The site on this glycosyltransferase poses a mixed chemical problem: a strand offers backbone groups for hydrogen bonding, nonpolar side chains lie along it, and polar loops and charged residues border it. A binder has to cover the nonpolar surface while replacing the water that the polar groups give up. The binder here is a nanobody.

Target sequence: MTENRLVFIATPCFGGMVAKDYMQSIISLMQVGAQSGVQLTLALLGNDALITRSRNTLVSHFLNDTAATHMLFVDADISFEPEQVMRLLNVDKDVVAAMYPIKDYDWSSAAKAPLRDAETLAEAALHYVGTPLTGPNAEWDGDFVTAIYAGTGMLLIKRAVIEKMIAAYPDLRYGAIHAYPGAKRTPATQYALFESLIEEETGIYLSEDFAFCHRWRALGGEIWLDTGSRLSHTGAHRFAGNPRPRYEAPAASRT

Starting nanobody sequence: QVQLVESGGGLVQPGGSLRLSCAASGFTISNYFVGWYRQAPGKQRELVARFALGKYTRYADSVKGRFTISGDNAKNTVYLQMNSLKPEDTAVYYCNARPLPFIDLDGDESYWGQGTQVTVSS

Folding the sequences together gives this model.
């Protein structure tokens, strides 16, 4: 109970940009953490456009350059209340994530099913990142469920998980990132835990976040998802207009 | 002015012990990740141990159980106790400090000492 947690918050932010609501969420979290005995550090990486490499670089920094106990990925376009992070910390799972919407609406699917009692029409059109287990194979701890995959929009990982994975996957080790002429940095020993892969049995291409989950589960590790999560994911939307159905030209103007 | 000054290096026989010190001035170590790195000739610099907030520690696998990092906030100093030294531990040892609240990985955000030589030889 007296042991403090030191959380390394990791955000890839290509172009050096974050969403306004992300920034407000981080500021609120830092304030709540200071009051709650949870120590926080924020790490930003803005000059790498390749997301898989950015996540591997952030893991390398967490391992080699900090003494943090937990790594928390938060994407630069996610907003949240500090209580969401406290929920992930307090459930005390090795790998646990919030479920958050993808940045798109699926109106055709929403139109085909009745609304659930606690769901708005807009919410019914959302799809969430993460693949919970279902049926008798699913394990529940309150609102948290075991899962096959989780996204990195909000993903909490204990240090011991990363340490176990690098011991189990020595072939993922790399010593250098491709450098431009005049590059000033040679990375420390790093492990490409977030490298995408093609799952051998299914032929499915796994994105970096799902590839990480696959590797962890292959070691007997569990992935947990917070089905009670309340996150927003900010993105652009295109509003295509069609005014003609609302206005009808007079028949006389057609003659 | 920010400075890190290492001391305590030297020549020691295999199985021996040394204690390195890293004295900081111009900042308070309690607000930083402070650690030890080493670089042997022809090799890349590697983490040895890292320390934060009086209790959060990390060690390289090659030194676990043999080396202990600690801090003294009153003296603004971080120590590396090195026991059971091996010839493979021969290197220049560097102290490093980086801010704890915010880390910009796109820039230079850490401070380095000048290093202290440790030689383990019979």
């Amino acid at each position: 109970m007296t042991e403090n947690r030191l959380v390394f918050i990791a955000t890839p932010c290509f172009g050096g940009m974050v969403a306004k609501d992300y920034m407000q969420s981080i500021i609120s979290l830092m304030q709540v953490g200071a009051q709650s005995g949870v120590q926080l550090t924020l790490a930003l990486l803005g000059n790498d456009a390749l997301i898989t490499r950015s996540r591997n670089t952030l893991v390398s920094h967490f391992l080699n350059d900090t003494a943090a106990t937990h790594m928390l990925f938060v994407d630069a376009d996610i907003s949240f209340e500090p209580e969401q992070v406290m929920r992930l910390l307090n459930v005390d799972k090795d790998v646990v994530a919030a479920m958050y919407p993808i940045k798109d609406y699926d109106w055709s699917s929403a139109a085909k099913a009745p609304l659930r009692d606690a769901e708005t029409l807009a919410e019914a059109a959302l799809h969430y990142v993460g693949t919970p287990l279902t049926g008798p194979n699913a394990e529940w701890d309150g609102d948290f469920v075991t899962a096959i995959y989780a996204g990195t929009g909000m993903l909490l990982i204990k240090r011991a998980v990363i340490e176990k994975m690098i011991a189990a996957y020595p072939d993922l080790r790399y010593g250098a990132i491709h450098a431009y002429p005049g590059a000033k940095r040679t990375p420390a020993t790093q492990y490409a835990l977030f490298e995408s892969l093609i799952e051998e049995e299914t032929g499915i291409y796994l994105s970096e976040d799902f590839a990480f989950c696959h590797r962890w589960r292959a070691l007997g590790g569990e992935i947990w998802l917070d089905t009670g999560s309340r996150l927003s994911h900010t993105g652009a939307h295109r509003f295509a207009g069609n005014p003609r159905p609302r206005y009808e030209a007079p028949a006389a103007s057609r003659t | 002015q920010v400075q890190l000054v290492e001391s305590g290096g030297g020549l020691v026989q295999p199985g021996g012990s040394l204690r390195l010190s890293c004295a900081a001035s111009g900042f308070t170590i309690s607000n930083y990740f402070v650690g030890w790195y080493r670089q042997a000739p022809g090799k890349q610099r590697e983490l040895v141990a890292r320390f934060a907030l009086g209790k959060y520690t990390r060690y390289a696998d090659s030194v676990k159980g043999r080396f202990t990092i600690s801090g003294d906030n009153a003296k603004n100093t971080v120590y590396l106790q090195m026991n059971s030294l091996k010839p493979e531990d021969t290197a220049v040892y560097y102290c490093n400090a980086r801010p704890l609240p915010f880390i910009d990985l796109d820039g230079d955000e850490s401070y380095w000492g000048q290093g202290t030589q440790v030689t383990v030889s019979s």

All structures and all shifts in binding described here come from computation, and none has been checked by experiment. Residues are numbered sequentially along each chain, not by an antibody scheme. Each variant is made from the best design so far, the incumbent, and compared with it.

In the starting model, the binder's CDR3 runs along target residues T41 to N47. Its CDR1 residue F33 lies against target L6, T41, T66 and A67, while CDR2 reaches the target's N-terminal segment and the region around D65.

The first swap, K55V, replaces a CDR2 lysine that only grazes target E3 and N4. Computed binding goes down, and the starting design remains the incumbent. The variant cannot be placed on the target with confidence, so its contacts are unknown. Loss of a positive charge near E3, or a branched side chain that suits the loop poorly, could be responsible.

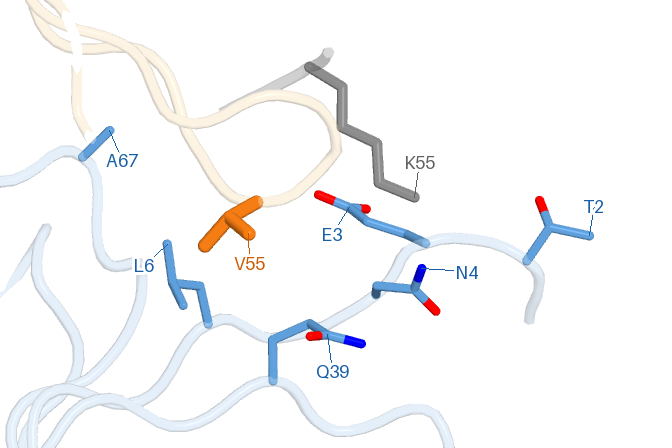
K55V is overlaid on the earlier design's pose near target E3 and N4, with the old side chain gray, the new one orange and target residues blue. The close-ups each come from a single predicted structure, whose polar contacts are dashed; the discussion ignores those that don't recur across predictions.

In CDR3, P101A changes a proline whose backbone hydrogen-bonds to the backbone of target L42. This variant is expected to be a stronger binder and becomes the incumbent. Alanine keeps that bond, and binder K55 gains a hydrogen bond to target N4. Removing the proline ring frees a backbone NH and relaxes the local geometry, which may help CDR3 lie along the target strand.

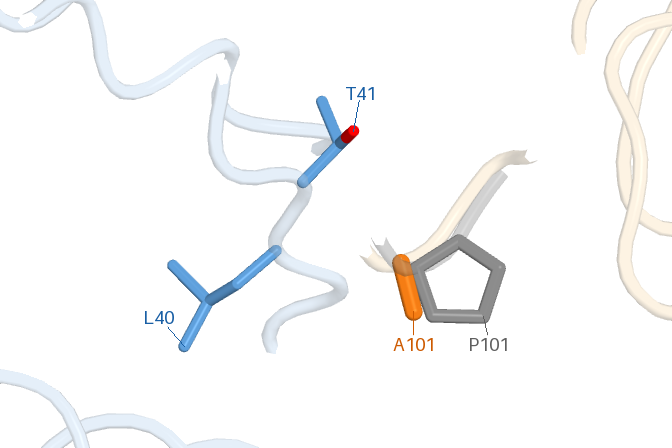
P101A is shown beside target L40 and T41.

Next door, L100K puts a lysine in place of a leucine that hydrogen-bonds through its backbone to target T41. Computed binding falls sharply, and the swap is dropped. No reliable bound arrangement emerges. Lysine could in principle make the same backbone bond, so the cost probably lies in the side chain, perhaps because leucine helps shape the loop or a charge is poorly accommodated here.

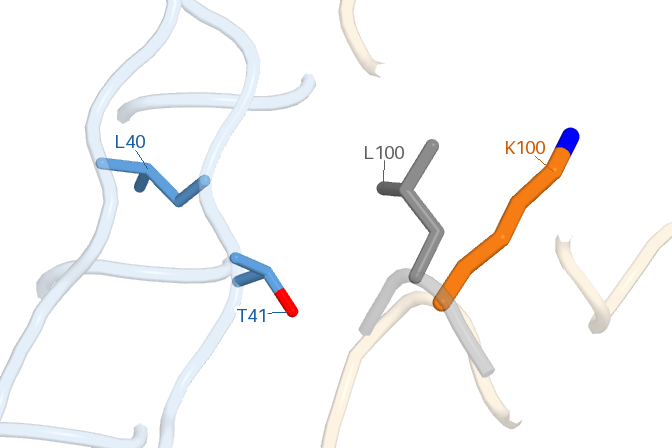
L100K is shown with target L40 and T41.

L105F alters a CDR3 leucine that pairs with the backbone of target L44 and rests against L44, L45 and H61. The result is expected to be a weaker binder, so leucine stays. The model does not settle on a bound position for it. A plausible reading is that a larger, rigid ring fits this patch less well, even though it is also nonpolar.

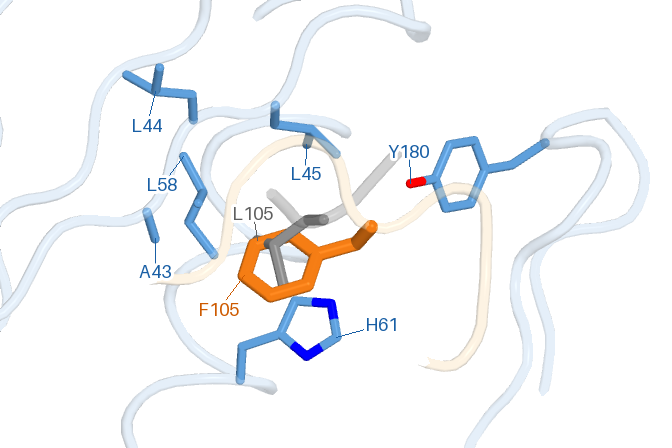
L105F appears among target L44, L45, L58 and H61.

D108E lengthens an acidic CDR3 side chain that has no lasting contact with the target. Computed binding is essentially unchanged, and the incumbent stands. The glutamate just brushes target K184, and such a marginal meeting of opposite charges, probably exposed to water, seems to add little.

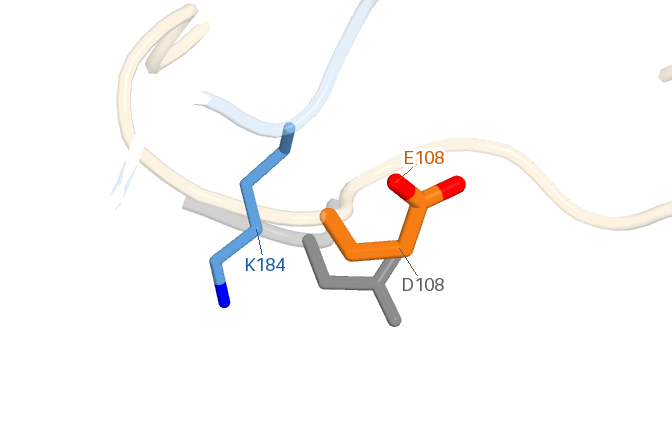
D108E is shown with target K184.

G107R introduces an arginine at a CDR3 glycine that likewise makes no persistent target contact. Computed binding goes up, and the swap is carried forward alongside P101A. The arginine finds no steady partner either, so the contacts do not explain the gain. Replacing a flexible glycine may restrict the loop in a useful way.

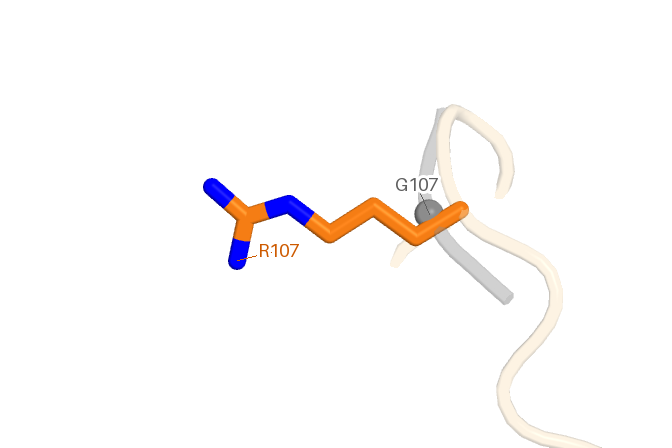
G107R is shown with no target residue near enough to draw.

Two CDR2 swaps come together in L53I and Y56F. Binder L53 touches target Q39, while Y56 lies against target N4, R5, L6, Q39 and T69 and hydrogen-bonds to the R5 backbone. Computed binding holds about level, and the pair is not adopted. I53 still meets Q39, and F56 keeps the ring's other neighbors but loses Q39 and the hydrogen bond. The tyrosine hydroxyl thus appears dispensable, although the two swaps could be offsetting each other.

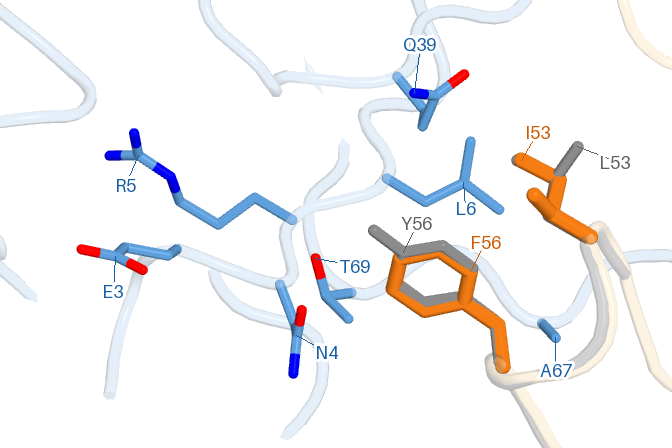
L53I and Y56F are shown with target N4, R5, L6, Q39 and T69.

L53S trades the same leucine, in contact with target Q39, for a small polar residue. The variant is expected to bind about as well as the incumbent, which is retained. Serine hydrogen-bonds to Q39, and binder K55 comes to rest against target N4. A glutamine offers both methylene groups and an amide, which may be why nonpolar and polar partners serve similarly.

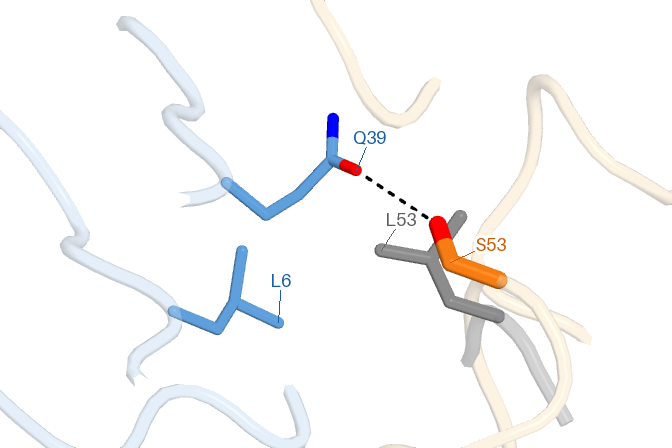
L53S is shown beside target L6 and Q39.

F102G removes a CDR3 ring that covers target L42 and L44. Computed binding goes down, and phenylalanine is kept. Glycine makes only glancing contact with target T41 and L42, and added contacts from binder F33 to target A67 and from binder K55 to target N4 do not compensate. The likely cost is uncovered leucine surface, possibly compounded by a looser backbone.

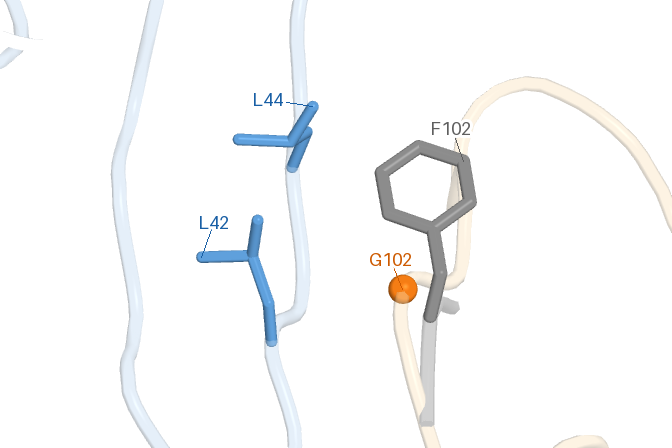
F102G appears next to target L42 and L44.

D104E extends a CDR3 aspartate that only skims target L44. A weaker binder is expected, and the incumbent is unchanged. Glutamate touches L44 just as lightly, while binder F33 gains contact with target A67 and binder I103 with target F8. These contacts do not account for the decline; the shorter side chain may simply suit the loop's shape better.

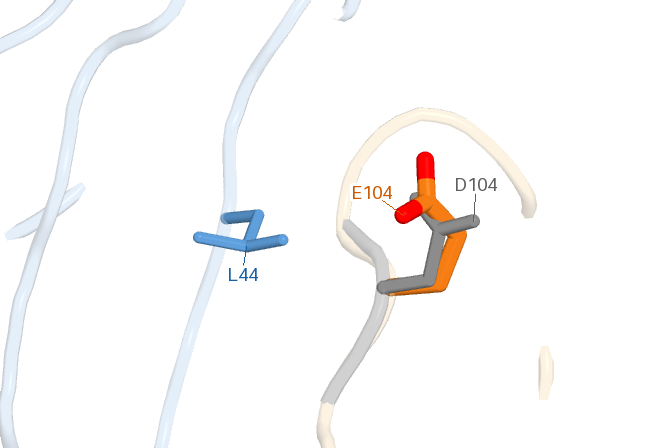
D104E is shown with target L44.

D106H replaces a CDR3 aspartate that sits against target L45, G46 and N47, hydrogen-bonding to the G46 and N47 backbone and to the N47 side chain. Computed binding drops steeply, so aspartate remains. The histidine variant yields no trustworthy pose. A compact carboxylate is well suited to accepting hydrogen bonds from a loop's NH groups, and an imidazole probably cannot reproduce that arrangement.

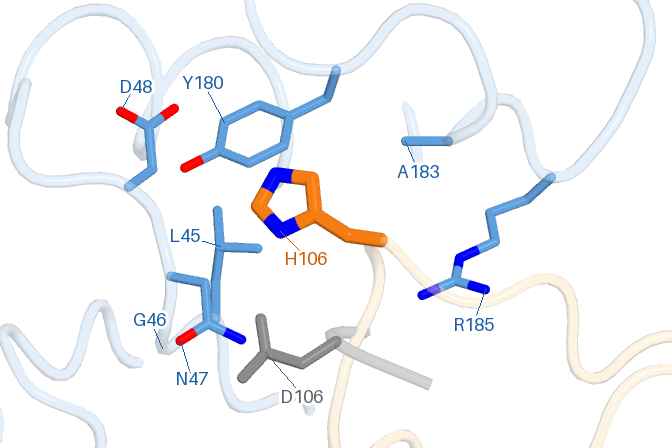
D106H is shown near target L45, G46, N47 and D48.

A101S adds a hydroxyl to the alanine that pairs with the backbone of target L42. Computed binding scarcely moves, and alanine stays. Serine preserves the backbone bond, and binder F33 picks up contact with target A67. This fits a position that works mainly through its backbone and accepts either small side chain.

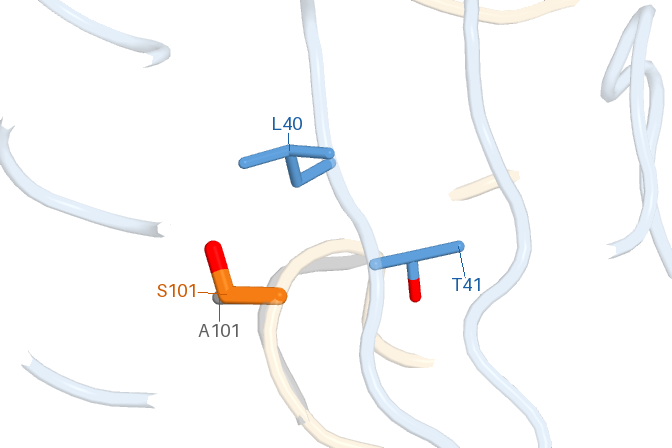
A101S is shown beside target L40 and T41.

In CDR2, R50L replaces an arginine that lies against target D65 and T66 and hydrogen-bonds to the D65 backbone. The variant is expected to be a stronger binder and takes over as the incumbent. Leucine still touches both residues, although the hydrogen bond is gone, as is one from binder framework residue Y37 to the target N64 backbone. The arginine forms no salt bridge with D65 in the model, so leucine may cover the same surface without the cost of stripping water from a charge.

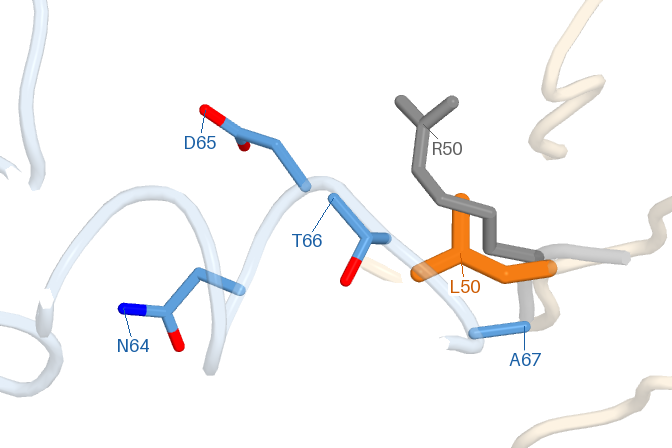
R50L appears with target N64, D65, T66 and A67.

Y56F is now combined with I103R. Binder Y56 contacts target N4, R5, L6, Q39 and T69 and hydrogen-bonds to the E3 and R5 backbone; binder I103 touches target F8 and A43 and pairs with the backbone of L42 and L44. Computed binding rises, and both swaps enter the incumbent.

F56 keeps the ring contacts without the hydrogen bonds. R103 keeps the backbone pairing and exchanges its nonpolar contacts for a salt bridge with target D65, while binder L105 gains target A43 and loses L58. The salt bridge is a plausible source of the gain, since Y56F made no clear difference alongside L53I, but neither swap is tested alone.

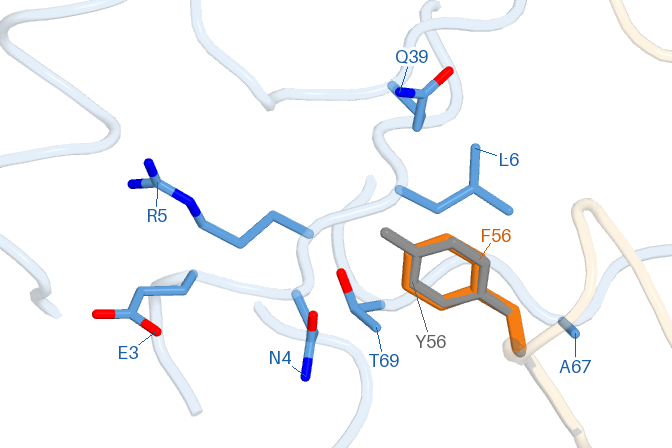
Y56F is shown among target N4, R5, L6, Q39 and T69.

Another pair joins F56W with D106N. Binder F56 lies against target N4, R5, L6, Q39 and T69, and binder D106 hydrogen-bonds to target G46 and N47. This variant is expected to be a much weaker binder and is set aside. Tryptophan has the same neighbors as phenylalanine. Asparagine touches target L45, G46 and N47 and keeps the G46 backbone bond, but no longer hydrogen-bonds to N47. Turning a charged acceptor into a neutral amide could explain the loss, though this variant cannot separate the two swaps.

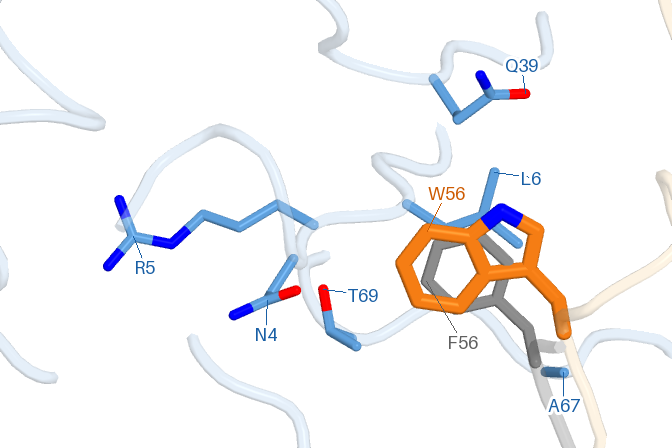
F56W is shown with target N4, R5, L6, Q39 and T69.

D106W places a bulky ring at the aspartate that engages target G46 and N47. Computed binding goes down by a wide margin, and the incumbent holds. Tryptophan bonds to the G46 backbone and touches target G46, N47 and Y180, but makes no hydrogen bond to N47. Binder R103 also loses its salt bridge with target D65, and binder L105 no longer nestles against target L44 and L45. The ring appears both to forfeit the carboxylate's bonding and to disturb neighboring CDR3 residues.

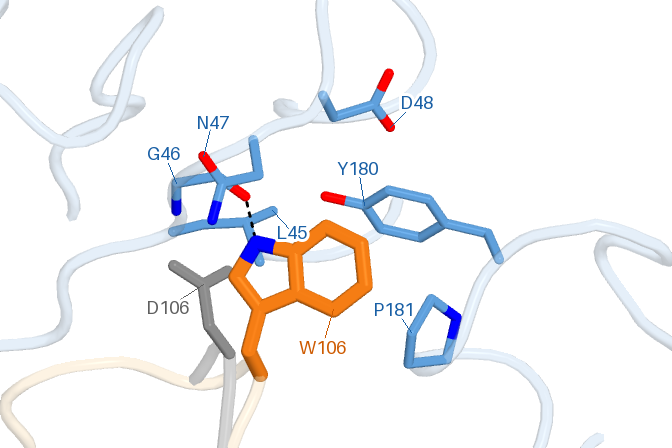
D106W is shown near target G46, N47 and Y180.

F56W on its own enlarges the CDR2 ring that meets target N4, R5, L6, Q39 and T69. Computed binding declines, and phenylalanine is retained. Tryptophan keeps those contacts and adds a hydrogen bond to Q39, but binder R98 loses a salt bridge with target D65 and binder D106 loses its bond to the target N47 side chain. The larger ring may shift the nanobody enough to strain distant contacts. The decline is smaller than with D106N included, which suggests that the asparagine carries a cost of its own.

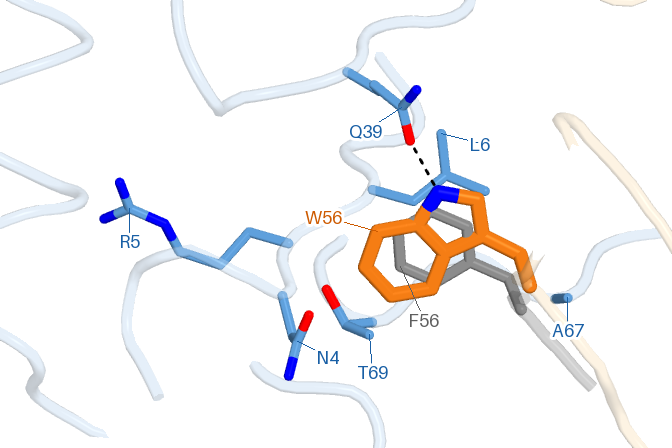
F56W appears among target N4, R5, L6, Q39, A67 and T69.

The best design overall carries R50L, Y56F, P101A, I103R and G107R. It is expected to be a much stronger binder than the starting nanobody, although its interface is predicted with only moderate confidence.

Final nanobody sequence: QVQLVESGGGLVQPGGSLRLSCAASGFTISNYFVGWYRQAPGKQRELVALFALGKFTRYADSVKGRFTISGDNAKNTVYLQMNSLKPEDTAVYYCNARPLAFRDLDRDESYWGQGTQVTVSS

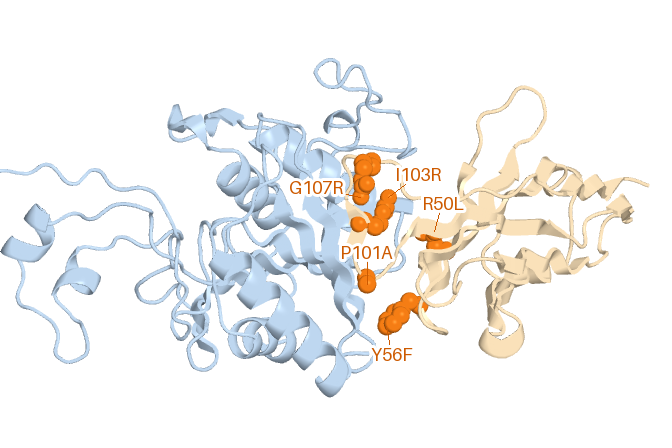
The whole final complex is shown with the target pale blue, the binder pale orange and the side chains that differ from the start as orange spheres.

The predictions favor a binder whose CDR3 pairs with the backbone of target L42 and L44 through positions 101, 103 and 105. Along that stretch they favor alanine or serine at 101, phenylalanine at 102 to cover the target leucines, leucine at 105, and especially aspartate at 106 to hydrogen-bond with target G46 and N47. Binder arginines at 98 and 103 meet target D65 in the final model, and arginine is preferred to glycine at 107 for reasons the contacts leave open. Outside CDR3, the favored design covers the adjoining surface with F33, a leucine at 50 and a single aromatic ring at 56, while position 53 tolerates either a nonpolar or a small polar residue. The predictions argue against valine at 55, tryptophan at 56, lysine at 100, proline at 101, glycine at 102, glutamate at 104, phenylalanine at 105, and giving up the carboxylate at 106.